Mutating a minibinder against a Clostridium sigma-70 region 2 domain

The target was a Clostridium protein containing an RNA polymerase sigma-70 region 2 domain. The site was a largely helical surface with an adjoining loop, and the binder was a 65-residue helical miniprotein. Nothing was measured: every structure and outcome here came from computational prediction.

Target sequence: MLENINEQVMIIKNDKERVSLFINEYKQFIIAYCNKSLKRYIDINNDDEYSIALMAFYESIKSYDISKGSFFSYAQRVIKFRLIDYYRKNKTLLNEKSIEEDKENKDKFF

Starting binder sequence: MSEEVIERIKRLYDYLMKNKDKITIEQIYEMLRQVINENPNLSESDRRAVRRLIREFLEEWIASQ

Folding the sequences together gives this model.
């Protein structure tokens, strides 16, 4: 049946070999979304962003269910969050080198 | 390029593959990525080589599942 990708993901998600084949089939989606999100062409051979997106896409397949909406929209959100987290961690690391540590009491709102 | 960093990543990956049924892809990525984070003085060329290794290892792990 060829009706939609959402159902395909639900069928294959527990079949390790089919998950690998699915990811390979949609490699260009992963690249295209990275390019769009970063507003540049990534170099999949040298850029960490592709590895992050690959991991996120795999996680999206494994965690997907119909309540998440369309699979590709869900996968894009997971990739986006992983990329944002990656840049936040790198920004924090750079800040530690140029600015002394800054402690925040994030647990004391009220 | 620090051959120590490359060798550490390769040894870490070999360990992870021996235990692949017990680990998640996030754990693999984060453990491999942490080696870069612990070595902030790597040259850009070395960083690119390590990033390529990590990508290749993730792809290999996915294919081996």
């Amino acid at each position: 049946m060829l009706e939609n990708i959402n159902e395909q993901v639900m069928i294959i998600k527990n079949d390790k070999e089919r998950v690998s084949l699915f990811i390979n089939e949609y490699k260009q989606f992963i690249i295209a979304y990275c390019n769009k999100s970063l507003k540049r062409y990534i170099d999949i051979n040298n850029d960490d962003e592709y590895s992050i997106a690959l991991m996120a896409f795999y996680e999206s397949i494994k965690s997907y269910d119909i309540s998440k909406g369309s699979f590709f929209s869900y996968a894009q959100r997971v990739i986006k969050f992983r990329l944002i987290d990656y840049y936040r961690k790198n920004k924090t690391l750079l800040n530690e080198k140029s600015i002394e540590e800054d402690k925040e009491n994030k647990d004391k709102f009220f | 390029m620090s051959e120590e960093v490359i060798e550490r990543i390769k040894r870490l990956y070999d360990y992870l593959m021996k235990n692949k049924d017990k680990i998640t892809i996030e754990q693999i990525y984060e453990m491999l990525r942490q080696v870069i984070n612990e070595n902030p003085n790597l040259s850009e060329s070395d960083r690119r080589a390590v990033r390529r290794l990590i990508r290749e290892f993730l792809e290999e792990w996915i294919a081996s599942q």

At the outset, the binder's second helix lay against target M55 and its neighbors, while its third ran from the target loop around N45 and N46 toward Y58. Each step mutated the parent sequence, meaning the best design so far, and was compared with it.

Following the first step, I25V+R51K+W61Y, the target was predicted to be bound about as well as by the parent sequence. Binder V25 kept isoleucine's contacts with target M55 and Y58. Binder K51 hydrogen-bonded to the target's N46 backbone but no longer touched D48, and binder Y61 lost tryptophan's contact with target Y58. Gains and losses may have canceled, and the parent stayed.

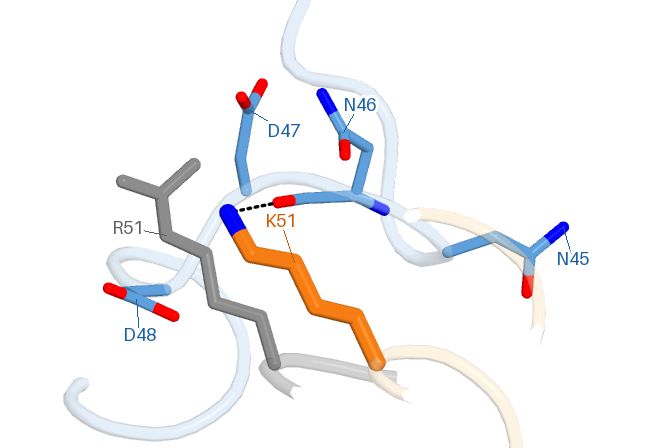
R51K is shown near target N46 and D48, with the old side chain gray, the new one orange and target residues blue. Throughout, dashed lines are the polar contacts of just the one model drawn; the text counts only contacts that most of the models share.

With E26A+A63G, the binder's modelled hold on the target was essentially unchanged. Binder E26 had touched target M55 and formed a salt bridge with R82, but also sat near the like-charged target E59. Alanine gave up both the attraction and the repulsion, perhaps an even trade. Binder position 63 only grazed the target either way. Neither mutation was kept.

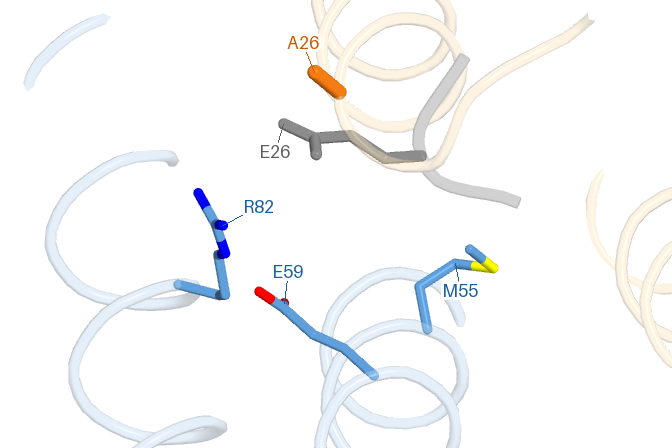
E26A is shown with target M55, E59 and R82.

The I25Y variant was predicted to bind less strongly than the parent sequence. Binder I25 had rested on target M55 and Y58, and with tyrosine there the binder could not be placed reliably. The ring may have been too bulky for this spot, and isoleucine remained.

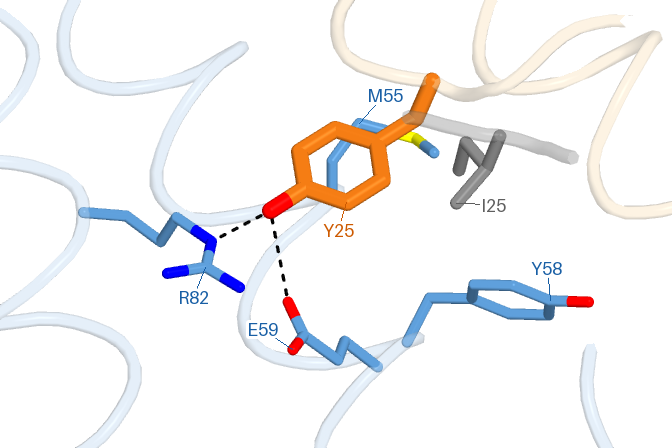
I25Y is shown with target M55, Y58, E59 and R82.

Following I25P+R33M+R55Q, predicted binding was far weaker, and the variant was discarded. No dependable binding arrangement emerged. Proline tends to disrupt helices, methionine could not replace binder R33's salt bridge to target D48, and glutamine was shorter than binder R55, which had hydrogen-bonded to target N45 and the I44 backbone. Any of these could have contributed.

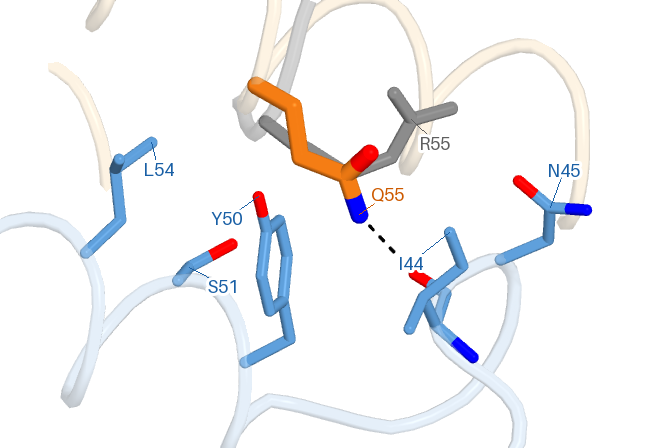
R55Q is shown with target I44, N45 and Y50.

With E26L+R48T+E59N, the computed hold loosened greatly, again leaving the binder's position uncertain. The mutations removed the charges that had paired binder E26 with target R82 and binder E59 with target K27, and shortened binder R48, which had leaned on target N46. Their separate effects could not be told apart, and the parent stood.

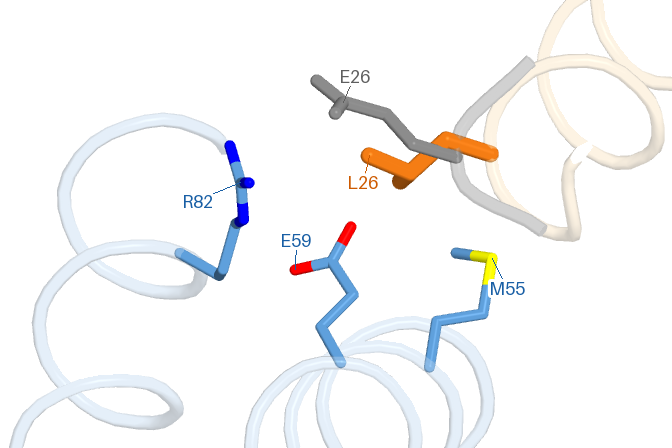
E26L is shown beside target M55, E59 and R82.

The E26Y+Y29I+N41Q variant was expected to bind less strongly than its parent. Binder Y26 lay against target M55 and R82, without the former salt bridge. Binder I29 made no lasting contact where tyrosine had covered target S51, I52 and M55, and binder loop position 41 stayed clear of the target. Losing the ring at 29 was a plausible cause, though it was not tested alone. The set was dropped.

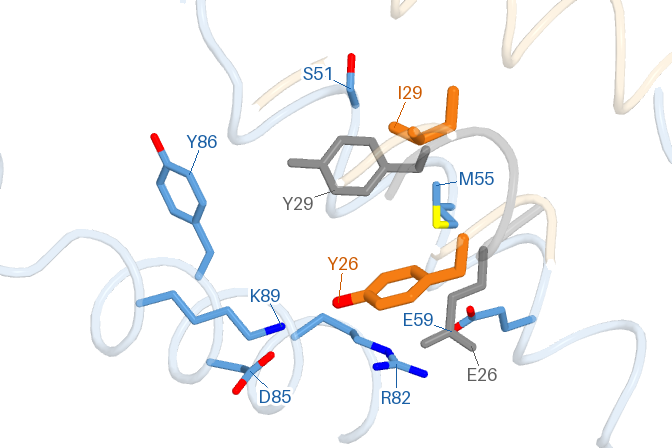
E26Y and Y29I are shown with target residues including S51, M55 and R82.

Following Q65W, the target was predicted to be bound less well, so glutamine stayed. The binder's last residue touched target K16 both before and after. The large ring found no new partner, but the contacts did not explain the decline.

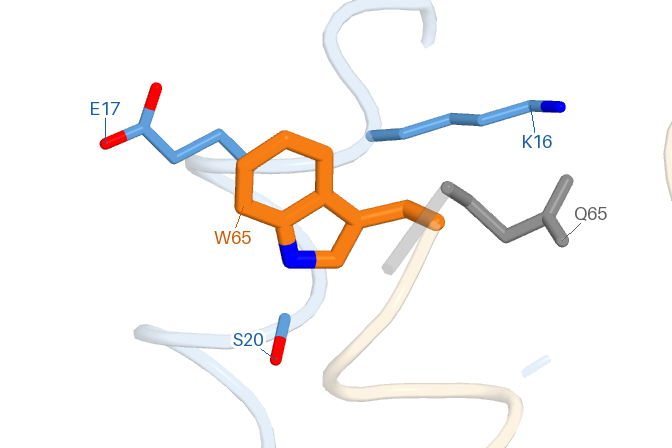
Q65W is shown with target K16, E17 and S20.

With I25V alone, the modelled hold tightened, and this variant became the parent sequence. Binder V25 kept target M55 and touched target E59 in place of Y58. The whole binder shifted: its I28 reached target M55, and its Y29 hydrogen-bonded to target E59 and the A56 backbone. Valine is one carbon smaller than isoleucine, which may have let the helix settle differently. This also suggested that its companions in the first step had masked a benefit.

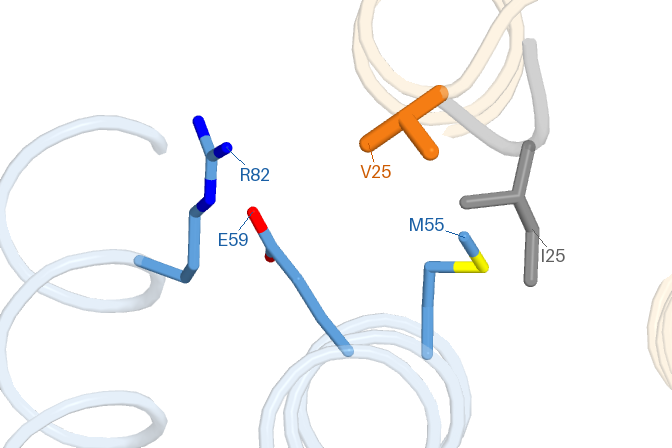
I25V is shown with target M55, E59 and R82, the old binder laid onto the new pose.

The R33M+R47V+R51K variant was predicted to bind far less strongly than this new parent, and had no trustworthy placement. In the shifted parent, binder R33 had lain against target Y86, K89 and N90, while binder R47 only brushed target N46. Binder R51 had hydrogen-bonded to target N46 and paired with D48. Changing these arginines together probably cost too much polar contact, and all were retained.

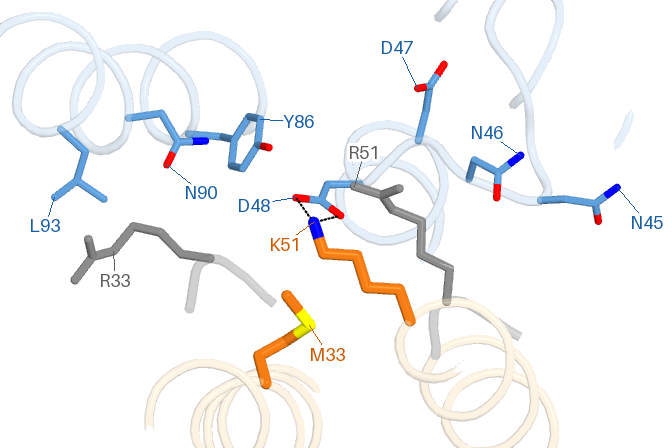
R51K and R33M are shown with target residues including N46, D48, Y86 and N90.

Following R51K by itself, predicted binding was weaker, and the mutation was set aside. Binder K51 preserved the salt bridge to target D48 but lost arginine's hydrogen bonds to the side chain and backbone of target N46. In this pose, arginine's broad guanidinium group seemed able to serve both partners where lysine's single amine did not.

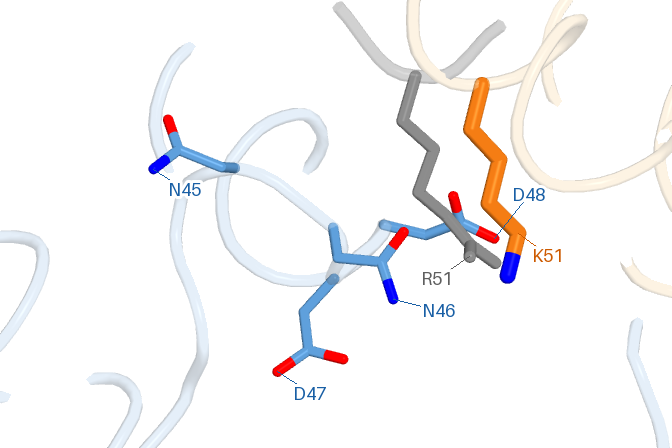
R51K is shown with target N45, N46, D47 and D48.

With L32I+N37A+Q65P, the computed hold loosened, leaving the parent in place. Binder I32 kept leucine's contact with target I52 but lost S51. Binder A37 merely grazed target L93, whereas asparagine had hydrogen-bonded to target N90 and K97. Binder P65 exchanged contact with target Y58 for a backbone hydrogen bond to K16. The losses apparently outweighed that gain.

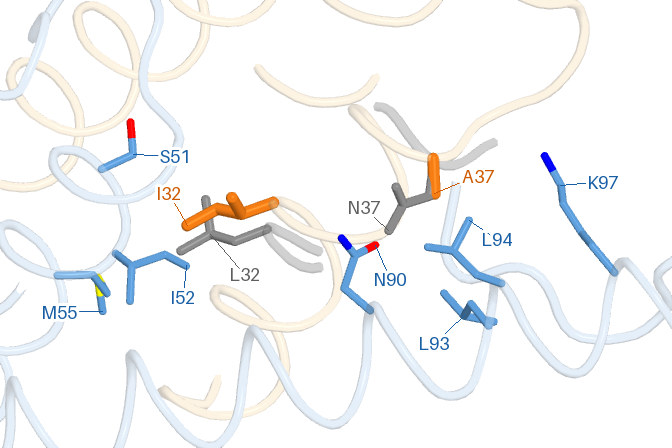
L32I and N37A are shown with target residues including S51, I52, N90 and K97.

The I36L+E59D variant was expected to bind about as strongly as the parent sequence and was not adopted. Binder position 36 only skimmed target D48, and binder position 59 only skimmed target K27 and L54, before and after. Conservative changes at such marginal contacts presumably had little to disturb.

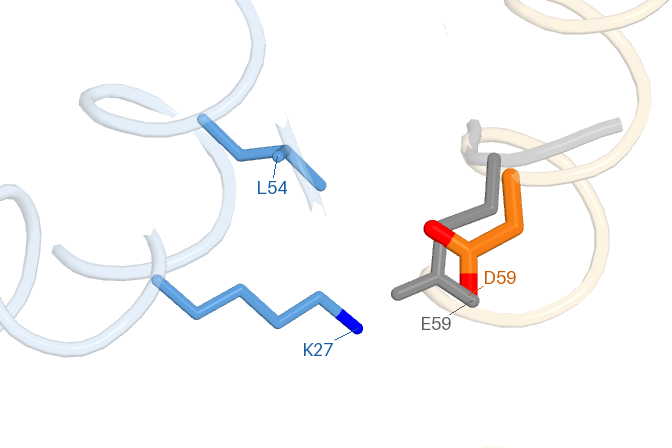
E59D is shown with target K27 and L54.

Following E26W+I36L+R51K, the target was predicted to be bound better, and all three mutations entered the parent sequence. Binder E26 had offered a salt bridge to target R82. Tryptophan instead spread across target I52, M55, A56 and R82 and hydrogen-bonded to target E59, a fitting role for a large ring with an NH donor. The binder shifted again, bringing its Y29 and R33 to target D48. Binder L36 made no lasting contact, and binder K51 held the target's N46 backbone without arginine's salt bridge to D48. Since I36L had appeared in a neutral step and R51K alone had been unfavorable, W26 was the likeliest source of the gain, although no variant isolated it.

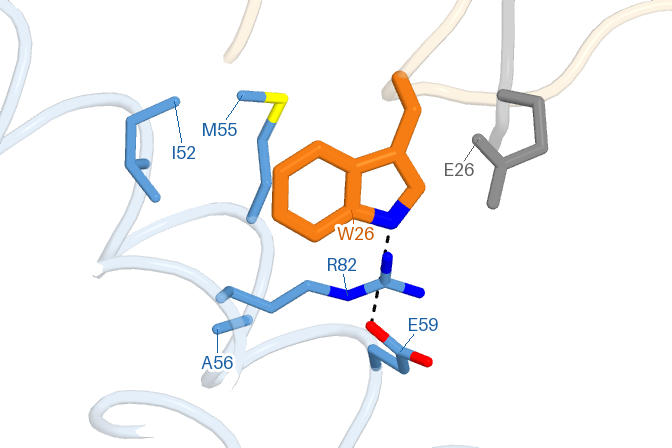
E26W is shown with target I52, M55, A56, E59 and R82, the old binder laid onto the new pose.

With N41G+W61F, the modelled hold tightened, and both mutations were carried forward. Binder position 41 remained away from the target. Binder F61 lost tryptophan's contact with target Y58, which binder Q65 now touched. Glycine may have eased the loop, or the smaller ring may have made room, but the contacts gave no clear explanation.

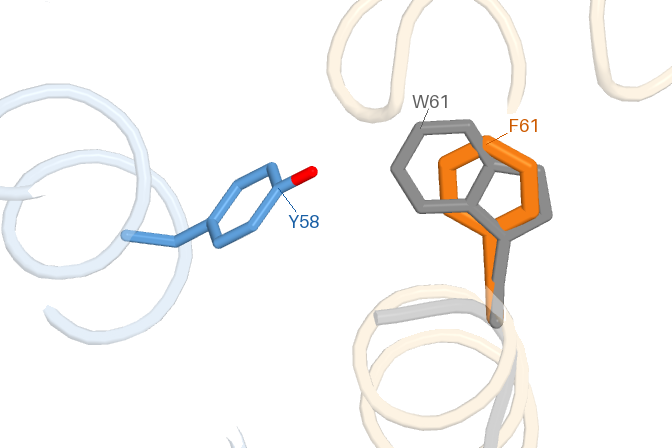
W61F is shown with target Y58.

The S64A variant was predicted to bind about as strongly as its parent, so serine stayed. Either residue, near the end of the binder's third helix, made only glancing contact with target K16. The salt bridge between binder E30 and target K89 disappeared at no evident cost.

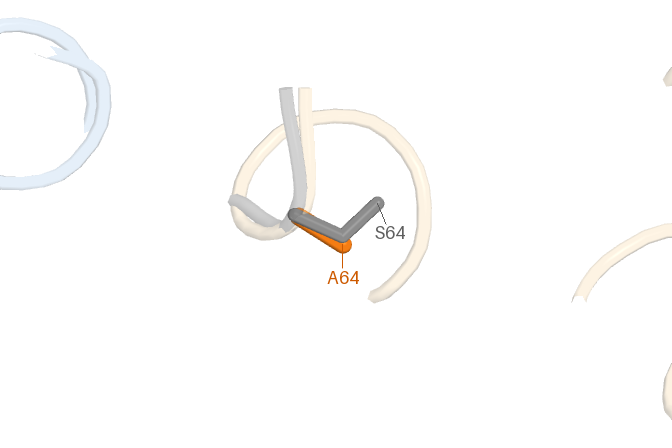
S64A is shown, with no target residue close enough to be drawn.

Following Y29F+E30R+L58T, predicted binding was weaker, and the parent was kept. Binder F29 retained tyrosine's contacts with target I52 and M55 and added D48 and S51. Binder R30 lost glutamate's salt bridge to target K89, while binder T58 still touched target M55, as leucine had. The charge reversal may have hurt, or threonine may have suited a helix and a methionine neighbor less well. A longer list of contacts at one position was no guarantee of a better design.

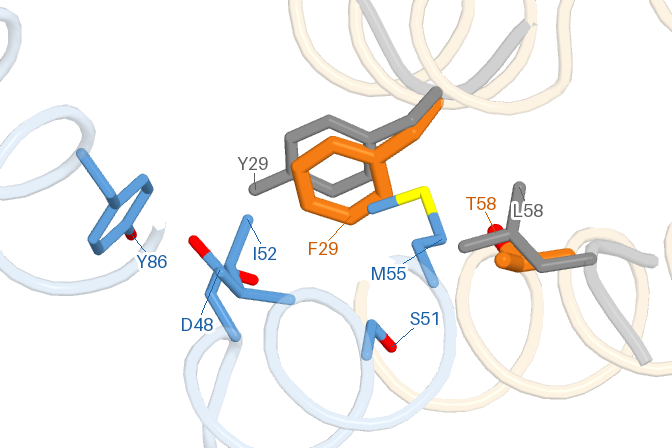
Y29F and L58T are shown with target residues including D48, S51, I52 and M55.

With R55S, the computed hold loosened greatly, and arginine was retained. Binder R55 had lain along target I44 and Y50 and hydrogen-bonded to N45 and the I44 backbone, despite the like-charged target K27 nearby. Serine scarcely reached target I44 and S51. Binder R33 also lost target D48, and binder K51 lost its hydrogen bond to target N46. This single mutation suggested that arginine's length and hydrogen bonding anchored the binder to the target's loop.

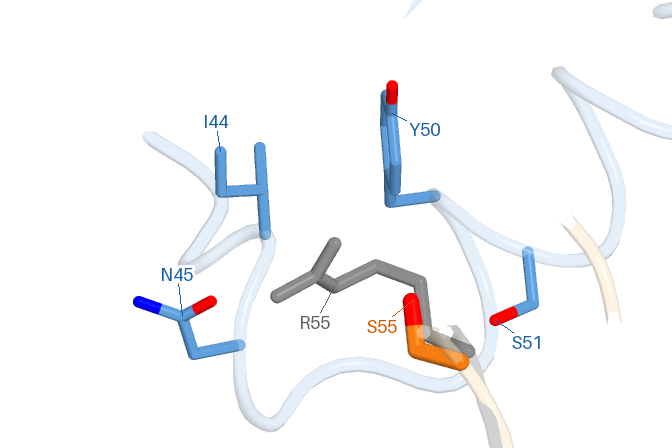
R55S is shown with target I44, N45, Y50 and S51.

The M31R variant was expected to bind about as strongly as the parent sequence and was not taken up. Neither side chain at this position in the binder's second helix engaged the target. The bridge from binder E30 to target K89 again vanished without a clear penalty.

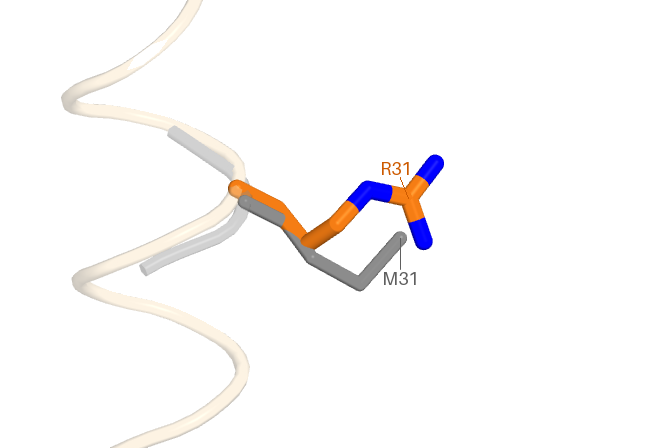
M31R is shown, with no target residue near enough to be drawn.

The best design overall was therefore the starting binder with I25V+E26W+I36L+N41G+R51K+W61F. It was predicted to bind far better than the start, with a confidently modelled interface.

Final binder sequence: MSEEVIERIKRLYDYLMKNKDKITVWQIYEMLRQVLNENPGLSESDRRAVKRLIREFLEEFIASQ

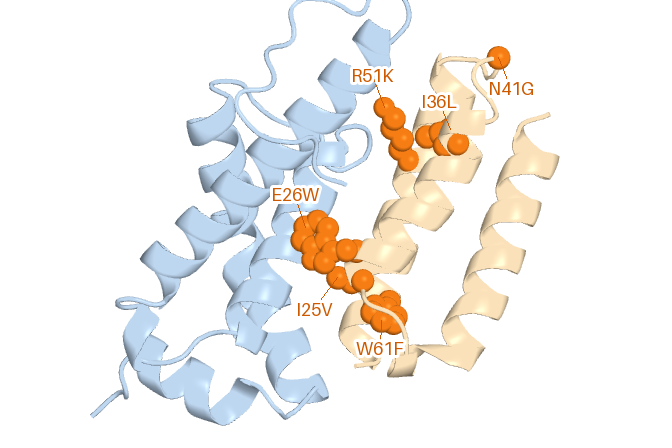
The whole final complex is shown, with the target pale blue, the binder pale orange and side chains that differ from the start as orange spheres.

The predictions favored a binder that covered the nonpolar patch around target I52, M55 and Y58. That meant a compact valine at binder position 25, probably tryptophan at 26 to reach target R82 and E59 as well, and an aromatic ring at 29. Binder L58 and I62 extended the cover over target M55, L54 and Y58.

Around the target's loop, the predictions favored long, positively charged side chains. The clearest case was binder R55, hydrogen-bonded to target I44 and N45, accompanied by binder R33 against target D48 and binder R48 against target D43 and N46. Binder position 51 addressed target N46, where lysine was a liability on its own but was accommodated in the pose adopted with W26. The bridge from binder E30 to target K89 appeared dispensable, and binder positions 31 and 64 tolerated the changes tried.

The predictions argued against a short side chain at binder position 55, tyrosine at 25 and tryptophan at 65. Less certainly, because the mutations came in groups, they also argued against proline at 25, methionine at 33, losing the ring at 29, and removing several charged contacts at once.